# A nanobody against a 2Fe-2S ferredoxin

The surface this nanobody covers is an acidic helix with an exposed phenylalanine, together with the neighbouring loops, on a 2Fe-2S ferredoxin from Alphaproteobacteria. All structures and binding effects here are predicted by computation, not measured.

Target: MFQLIFILPDGTETLLSVHPGTNVMDVAISNDIEGISANCRGNCACSTCHVYVEPEWLERVGVASGMEEDILDFAPDAKPESRLCCQLVMSKPLDGLRLRIPDWQRWN

Starting nanobody: QVQLQESGGGLVQAGGSLRLSCTASGRTFGRSAMGWFRQAPGKEREFVATVRWSSGSTDYADSVKGRFTISRDNAKNTVYLQMNSLKPEDTAVYYCAASVIIDYVRYRKEVYWGQGTQVTVSS

Backbone model:
């Protein structure tokens, strides 16, 4: 089991234990993490799984590229540290990963 | 404020073609990208195609590669989506989107959406 931390806009941290190889979006949906919506995983087609990678994790996680970068161009408040969490898979190098949830309404 | 107006939607038989247009009006300073998304009934909005404004580079969703082409006319602030070899599964409301950088120091941007244009592909 690996550790994954979601940081909500109010600063509240949610610590979750996840199986190796688990998709980060699936974890967020299964645990009702506010601010993350399902249903784009197969196409990488929406920005509703937008998260910020905490600074100490940027090098290990890497930056968005390809279609993910294209979709993030249209995400509210996208930053260089932005990722779509549907593109992140939990692995040993990412044990303890910290992700910040954007402060936005999913329809705005 | 930026306003986006889509046009060119309609009813077409499978195998046919349509060309969508999206014209931006108002302030478009700091243009970074324009693109198309679509939403079929009961589904979330999905990415279709984008063009980056400065470089002109384009990218497409896998489901439309080889069939759709995005292009731009900078002088008219217009982006086009040429849709060929249309399939019933392409039926959706197509939305134009524009990403505009409003603060380069803080790396802030705004995203504007059109009202959408209906594309219906019949068997």
């Amino acid at each position: 089991m690996f550790q994954l931390i979601f940081i909500l806009p109010d600063g509240t941290e949610t610590l979750l234990s996840v199986h190796p190889g688990t998709n980060v979006m699936d974890v967020a949906i299964s645990n009702d993490i506010e601010g993350i919506s399902a249903n784009c995983r197969g196409n990488c087609a929406c920005s509703t799984c937008h998260v910020y990678v905490e600074p100490e994790w940027l090098e290990r996680v890497g930056v968005a590229s390809g279609m993910e970068e294209d979709i993030l161009d249209f995400a509210p408040d996208a930053k260089p540290e932005s990722r779509l969490c549907c593109q992140l898979v939990m692995s040993k190098p990412l044990d303890g990963l910290r992700l910040r949830i954007p402060d936005w309404q999913r329809w705005n | 404020q930026v306003q986006l107006q889509e046009s060119g939607g309609g009813l077409v038989q499978a195998g046919g073609s349509l060309r969508l247009s999206c014209t931006a009006s108002g302030r478009t300073f700091g243009r970074s990208a324009m693109g198309w998304f679509r939403q079929a009934p009961g589904k979330e909005r999905e990415f279709v195609a984008t063009v980056r404004w400065s470089s002109g580079s384009t990218d497409y969703a896998d489901s439309v590669k080889g069939r759709f082409t995005i292009s731009r006319d900078n002088a008219k602030n217009t982006v086009y989506l040429q849709m060929n070899s249309l399939k019933p599964e392409d039926t959706a409301v197509y939305y134009c989107a524009a990403s505009v950088i409003i603060d380069y120091v803080r790396y802030r941007k705004e995203v504007y959406w059109g009202q959408g244009t209906q594309v219906t592909v019949s068997s």

Numbering runs sequentially along each chain, not by an antibody scheme. At the start, the binder's Ala33, Phe37, Thr50, Ala97, Ser99 and Val111 surround target Phe74, while its framework Phe47 lies against target Ala45, Met67, Asp70 and Ile71. Each step makes substitutions in the binder and is compared with the reference, the best design so far.

1. What does S99K+Y107R+K109S do? In CDR3, Ser99 hydrogen-bonds to the backbone of target Asp73 and touches Phe74, Tyr107 rests on target Lys79 and Pro80, and Lys109 bonds to the target backbone at Leu72 and Asp73. The variant ranks lower and has no reliable pose. Lysine may be too long for position 99, and arginine may suit Lys79 poorly, but the effects cannot be separated.

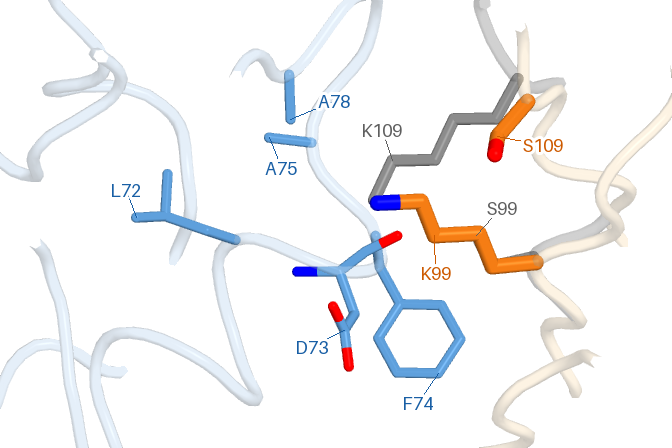
S99K and K109S near target Leu72, Asp73 and Phe74, with old side chains gray, new ones orange and target residues blue. In every panel, a dashed line is a polar contact in that particular model; some don't hold up in repeat predictions, and the text doesn't count them.

2. How does R108T+K109S fare? Binder Arg108 only grazes target Asp77, while Lys109 holds the target backbone at Leu72 and Asp73. Predicted binding is weaker. No dependable complex emerges, so it is unclear whether losing either positive charge beside this acidic surface is responsible.

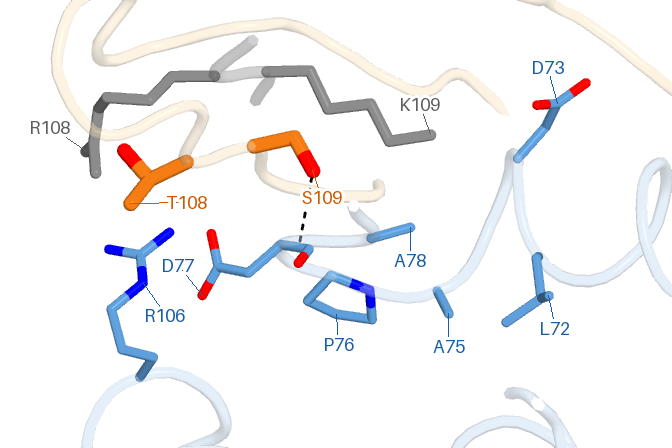
R108T and K109S beside target Leu72, Asp73, Asp77 and Arg106.

3. What comes of R52T+A97D? Arg52 in CDR2 forms salt bridges with target Glu69, Asp70 and Asp73, and Ala97 in CDR3 sits against target Phe74. The design ranks far lower, with its placement uncertain. Threonine cannot supply the salt bridges, and a carboxylate against an aromatic ring is probably costly too.

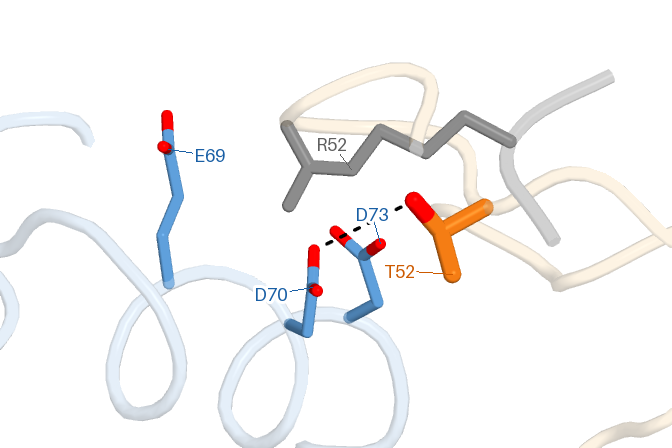
R52T near target Glu69, Asp70 and Asp73.

4. What about R52K+K109S, which alters the binder arginine facing those same acids and the lysine bonded to the target's Leu72 and Asp73 backbone? Predicted binding is much stronger, and this becomes the reference. Lys52 keeps a salt bridge to Asp73, while Ser109 hydrogen-bonds with target Asp77, using backbone atoms on both sides. The new link may help seat CDR3, but K109S also appeared in steps 1 and 2, so its value may depend on its companions.

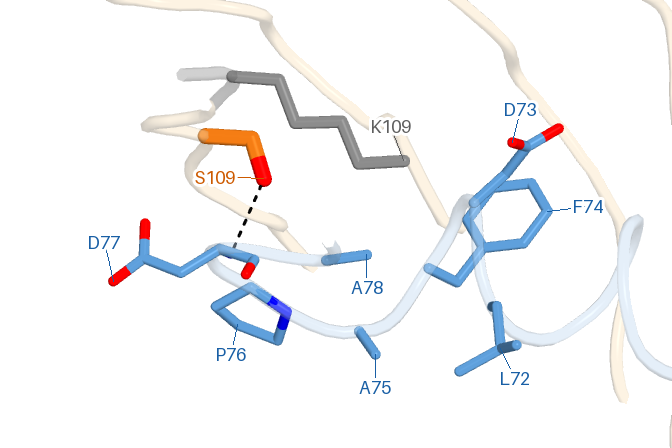
K109S beside the target stretch from Leu72 to Ala78, including Asp77.

5. How does the new reference respond to S99R+Y107G+R108E? Binder Ser99 contacts target Asp73 and Phe74, Tyr107 covers target Lys79 and Pro80, and Arg108 brushes target Asp77. It drops far down the ranking and yields no trustworthy pose. Arginine may crowd the space beside Phe74, while glycine removes the tyrosine's packing and could loosen the loop.

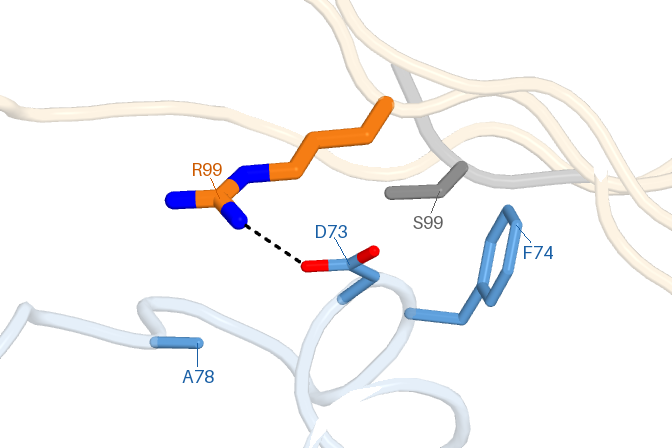
S99R near target Asp73, Phe74 and Ala78.

6. What happens with S54D+I102L, when neither Ser54 in CDR2 nor Ile102 in CDR3 steadily touches the target? The variant ranks higher, and both substitutions are carried forward. The new residues make no steady contact either, so the interface does not explain the gain.

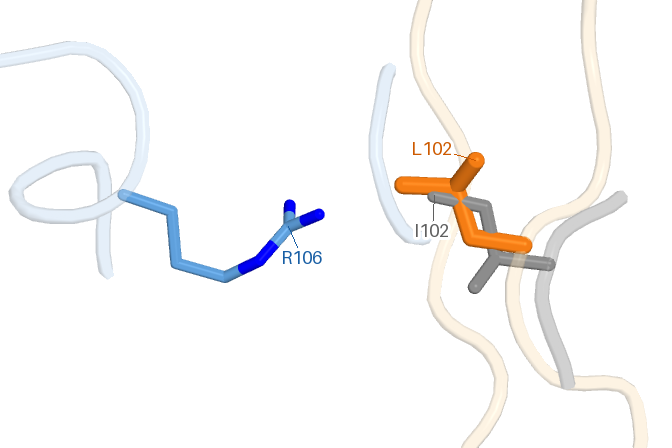
I102L, shown with target Arg106.

7. Where does D59G+R108I+E110P lead? Asp59 in CDR2 lies against the like-charged target Asp70, Arg108 is now near target Arg106, and Glu110 touches target Trp107. Predicted binding strengthens, making this the reference. Gly59 hardly reaches Asp70, and Ile108 and Pro110 both lie on Trp107. Binder Phe47 picks up contact with Asp70, and Ser109 gains a backbone-to-backbone bond with Asp77. Relief of charge repulsion and nonpolar cover for the tryptophan are plausible causes, though no single substitution can be credited.

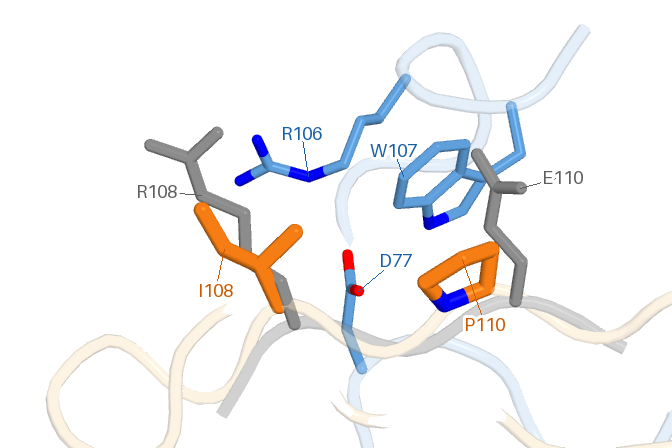
R108I and E110P with target Asp77, Arg106 and Trp107.

8. What is the effect of I108E+S109K, given that Ile108 leans on target Trp107 and Ser109 bonds with target Asp77? The ranking is essentially unchanged, and the reference stays. Glu108 still touches Trp107 and adds a salt bridge to target Arg106, and binder Leu102 also reaches Trp107. Lys109 keeps its main-chain bonds to Asp77 and bonds to the backbone of target Ala78. Main-chain bonds need no particular side chain, which may explain the tolerance.

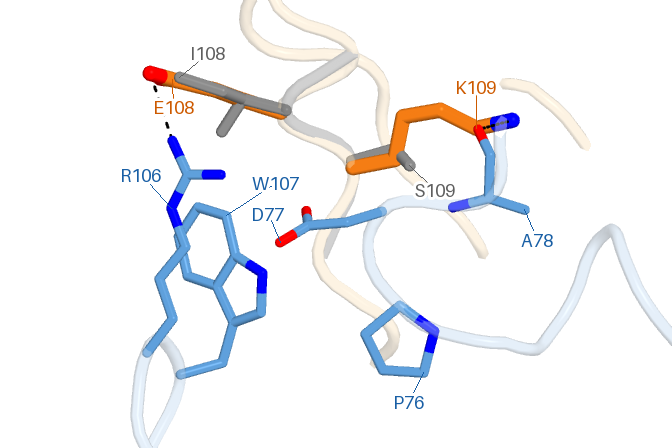
I108E and S109K beside target Asp77, Ala78, Arg106 and Trp107.

9. What does T50S+V111F bring? Thr50 in CDR2 touches target Asp70 and Phe74, and Val111 in CDR3 touches target Phe74 and Pro76. Much weaker binding is predicted. Ser50, a methyl group smaller, loses Asp70, while Phe111 keeps the same partners as valine. The enclosure around Phe74 may be sensitive to size, left loose on one side or crowded on the other.

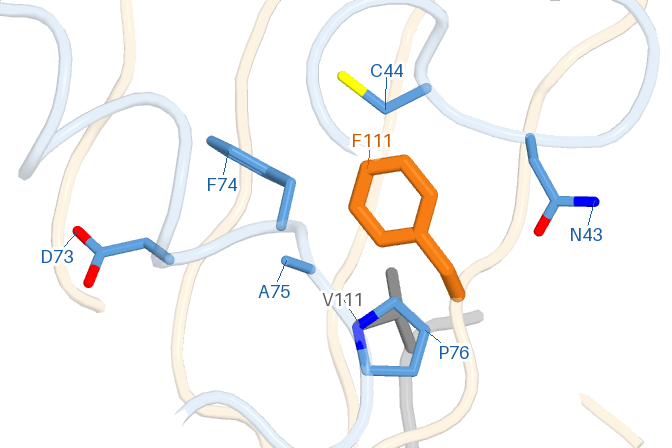
V111F near target Phe74, Ala75 and Pro76.

10. How does S99K+I108E compare? Binder Ser99 bonds to the backbone of target Asp73, and Ile108 covers target Trp107. The pair ranks far below the reference. Lys99 bonds to the backbone of target Ala75 instead, Glu108 touches only target Arg106, and binder Ser109 loses all its bonds to Asp77. Since Glu108 was tolerated in step 8, albeit alongside Lys109, the long lysine at 99 is the likelier source of disruption.

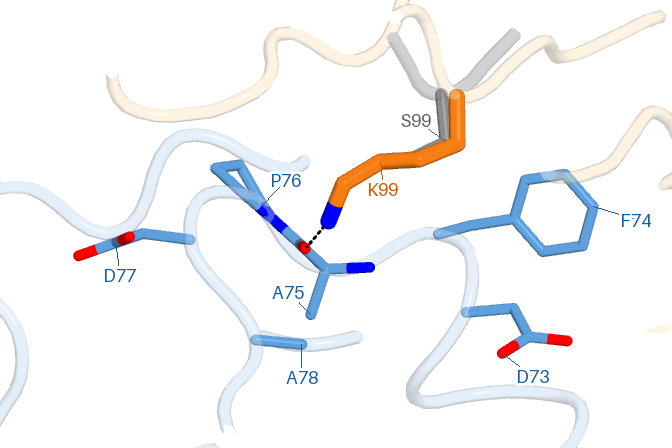
S99K beside the target stretch from Asp73 to Ala78.

11. What follows from A33I+I108R+S109Y? Ala33 in CDR1 fits against target Asp73 and Phe74, Ile108 against target Trp107, and Ser109 bonds with target Asp77. Predicted binding falls sharply. Ile33 keeps its partners, but Arg108 has no steady contact and Tyr109 trades Asp77 for packing on Asp73. Binder Pro110 and Val111 let go of Trp107 and Pro76, respectively. This apparent loosening of CDR3 seems to outweigh a new salt bridge from Lys52 to Asp70 and contact between Ser99 and Phe74.

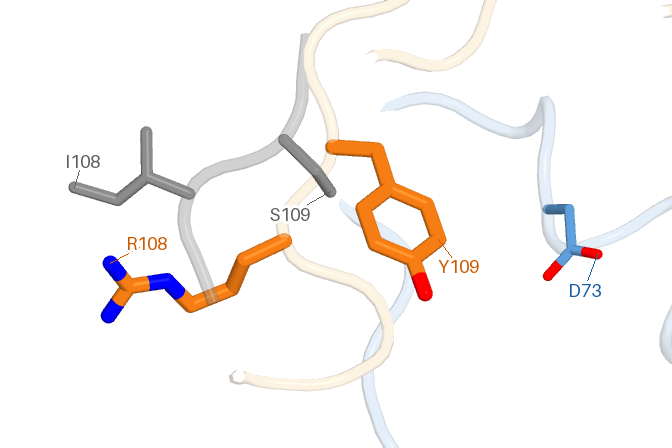
S109Y and I108R with target Asp73, the old binder laid onto the new pose.

12. What do the substitutions T50D+G59V+S109D produce? Binder Thr50 contacts target Asp70 and Phe74, Gly59 skims Asp70, and Ser109 bonds with target Asp77. The result ranks far lower and cannot be placed with confidence. Both new aspartates would face acidic target residues, making repulsion a reasonable guess, and valine adds bulk near Asp70.

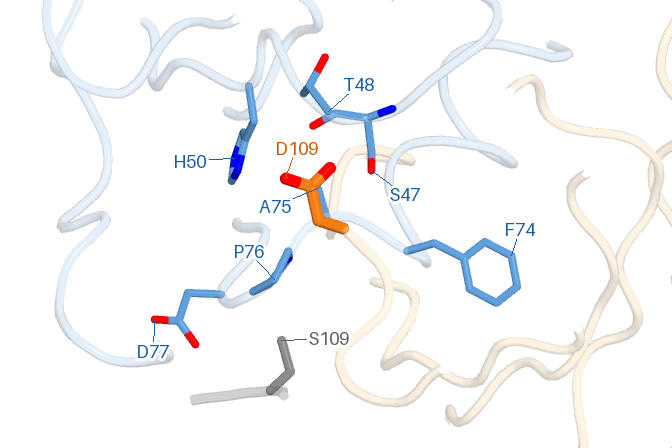
S109D near target Phe74, Pro76 and Asp77, the variant laid onto the earlier design's pose.

13. How does A33W+I108F turn out, with aromatic rings replacing the alanine against target Asp73 and Phe74 and the isoleucine on target Trp107? Binding is predicted to be far weaker, and the pose is unreliable. Tryptophan probably overfills a space that alanine fits, although Phe108 may also contribute.

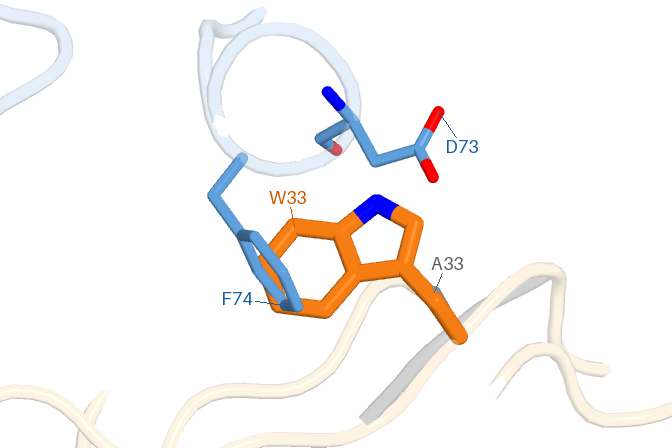
A33W near target Asp73 and Phe74, the variant laid onto the earlier design's pose.

14. What changes with A98W+Y107D+P110L? In CDR3, Ala98 has only marginal contact with target Phe74, Tyr107 lies on target Lys79 and Pro80, and Pro110 on target Trp107. The ranking falls steeply. Trp98 gets no better hold on Phe74, Asp107 retains only Lys79, and Leu110 leaves Trp107. The binder's Arg106 gains a backbone hydrogen bond to Lys79, but Ser109 loses its backbone-to-backbone bond with Asp77. Lost packing and an altered loop shape may both matter.

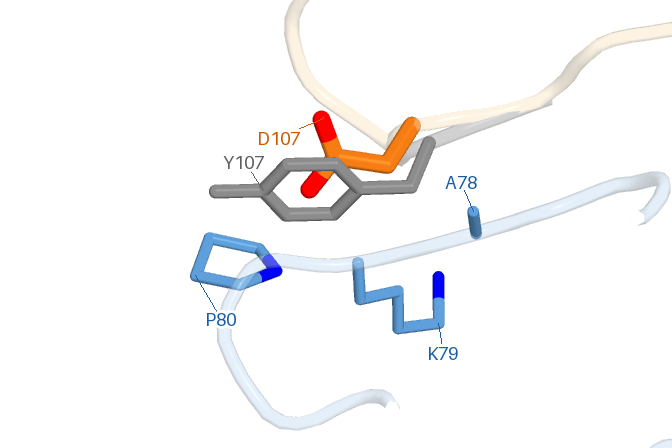
Y107D beside target Ala78, Lys79 and Pro80.

15. And G59R+A98P+Y107H? Binder Gly59 and Ala98 lightly touch target Asp70 and Phe74, respectively, while Tyr107 lies over target Lys79 and Pro80. This design ranks much lower, with no credible pose. Arginine could in principle pair with Asp70, but its bulk, proline's constraint on the base of CDR3 or the loss of tyrosine may cost more.

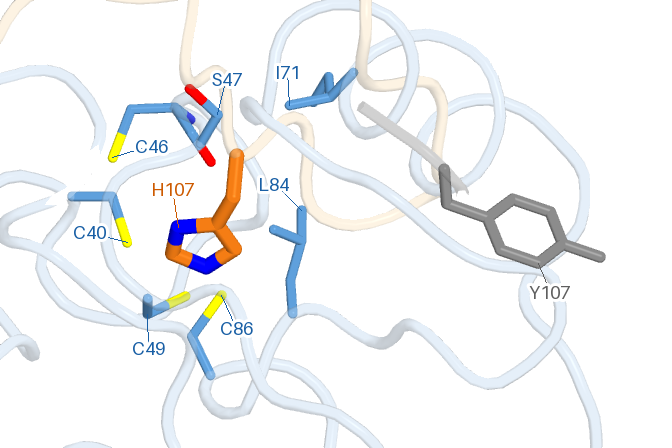
Y107H, with the variant laid onto the earlier design's pose and target Cys40, Cys46, Cys49 and Ile71 among the residues drawn.

16. What results from T50F+I108L+S109D? Binder Thr50 meets target Asp70 and Phe74, Ile108 meets Trp107, and Ser109 bonds with Asp77. Predicted binding is again much weaker, and the complex is too uncertain to read. Leucine is a conservative replacement, so suspicion falls mainly on the large ring at 50 and the negative charge near Asp77.

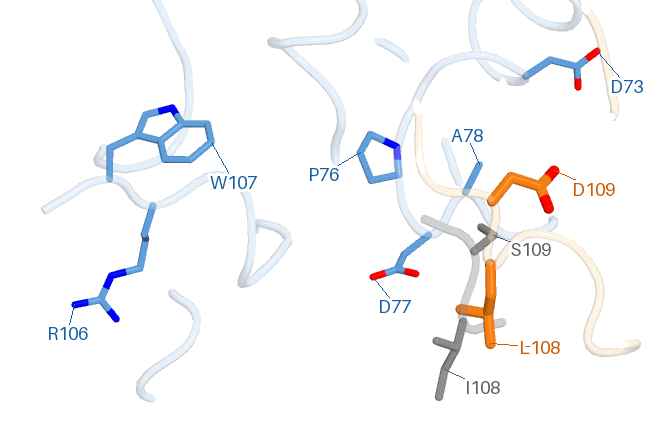
S109D and I108L near target Asp77, Arg106 and Trp107.

17. How does T50N+K52L+P110Q rank? Binder Thr50 touches target Asp70 and Phe74, Lys52 pairs with target Asp73, and Pro110 rests on target Trp107. It comes in far below the reference, and the pose shifts. Asn50 keeps its packing and hydrogen-bonds to Asp73, but Leu52 scarcely reaches that residue. Gln110 and Ile108 are off Trp107, binder Glu44 loses target Asn39, and Phe47 loses its backbone bond to target Ala45. The new hydrogen bond apparently cannot replace the salt bridge and tryptophan packing.

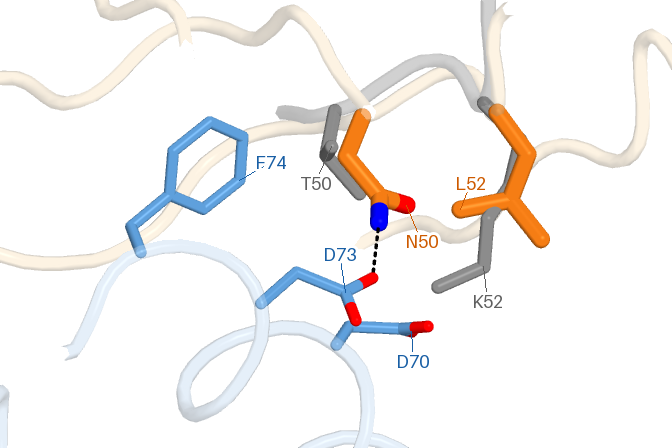
T50N and K52L beside target Asp70, Asp73 and Phe74.

The best design is the reference from step 7, carrying R52K+S54D+D59G+I102L+R108I+K109S+E110P. It ranks far above the start, and its predicted interface is confident.

Final nanobody: QVQLQESGGGLVQAGGSLRLSCTASGRTFGRSAMGWFRQAPGKEREFVATVKWDSGSTGYADSVKGRFTISRDNAKNTVYLQMNSLKPEDTAVYYCAASVILDYVRYISPVYWGQGTQVTVSS

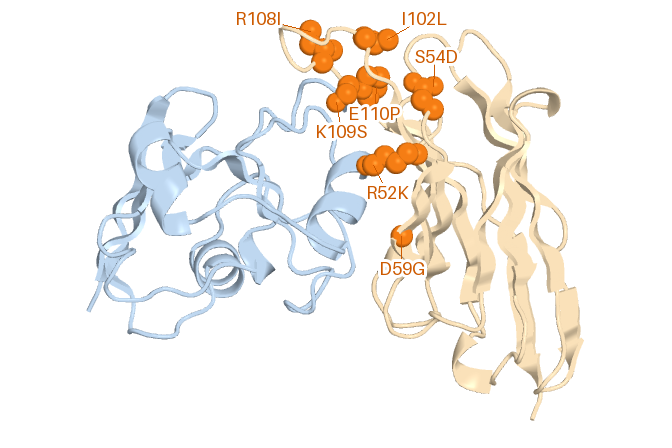
The final complex, with the target pale blue, the binder pale orange and side chains that differ from the start as orange spheres.

What does this target want from a binder? The predictions favor a close fit around target Phe74, built from binder Ala33, Phe37, Thr50, Ala97 and Val111, with a small Ser99 bonding to the backbone of target Asp73. They favor lysine at 52 facing Asp73 and glycine at 59 beside Asp70. The framework contributes too, though it was never varied: Phe47 lies on the helix and bonds to target Ala45, and Glu44 meets target Asn39, Cys40 and Arg41.

In CDR3, the predictions favor tyrosine at 107 over target Lys79 and Pro80, serine at 109 bonding with Asp77, and isoleucine at 108 and proline at 110 against target Trp107. Glutamate at 108 with lysine at 109 does about as well.

Because substitutions were always combined, the cautions are inferences. The predictions argue against extra bulk around Phe74, long basic side chains at 99, new acids at 50, 97 or 109, removing the positive charge at 52, and changes that pull CDR3 away from target Asp77 and Trp107.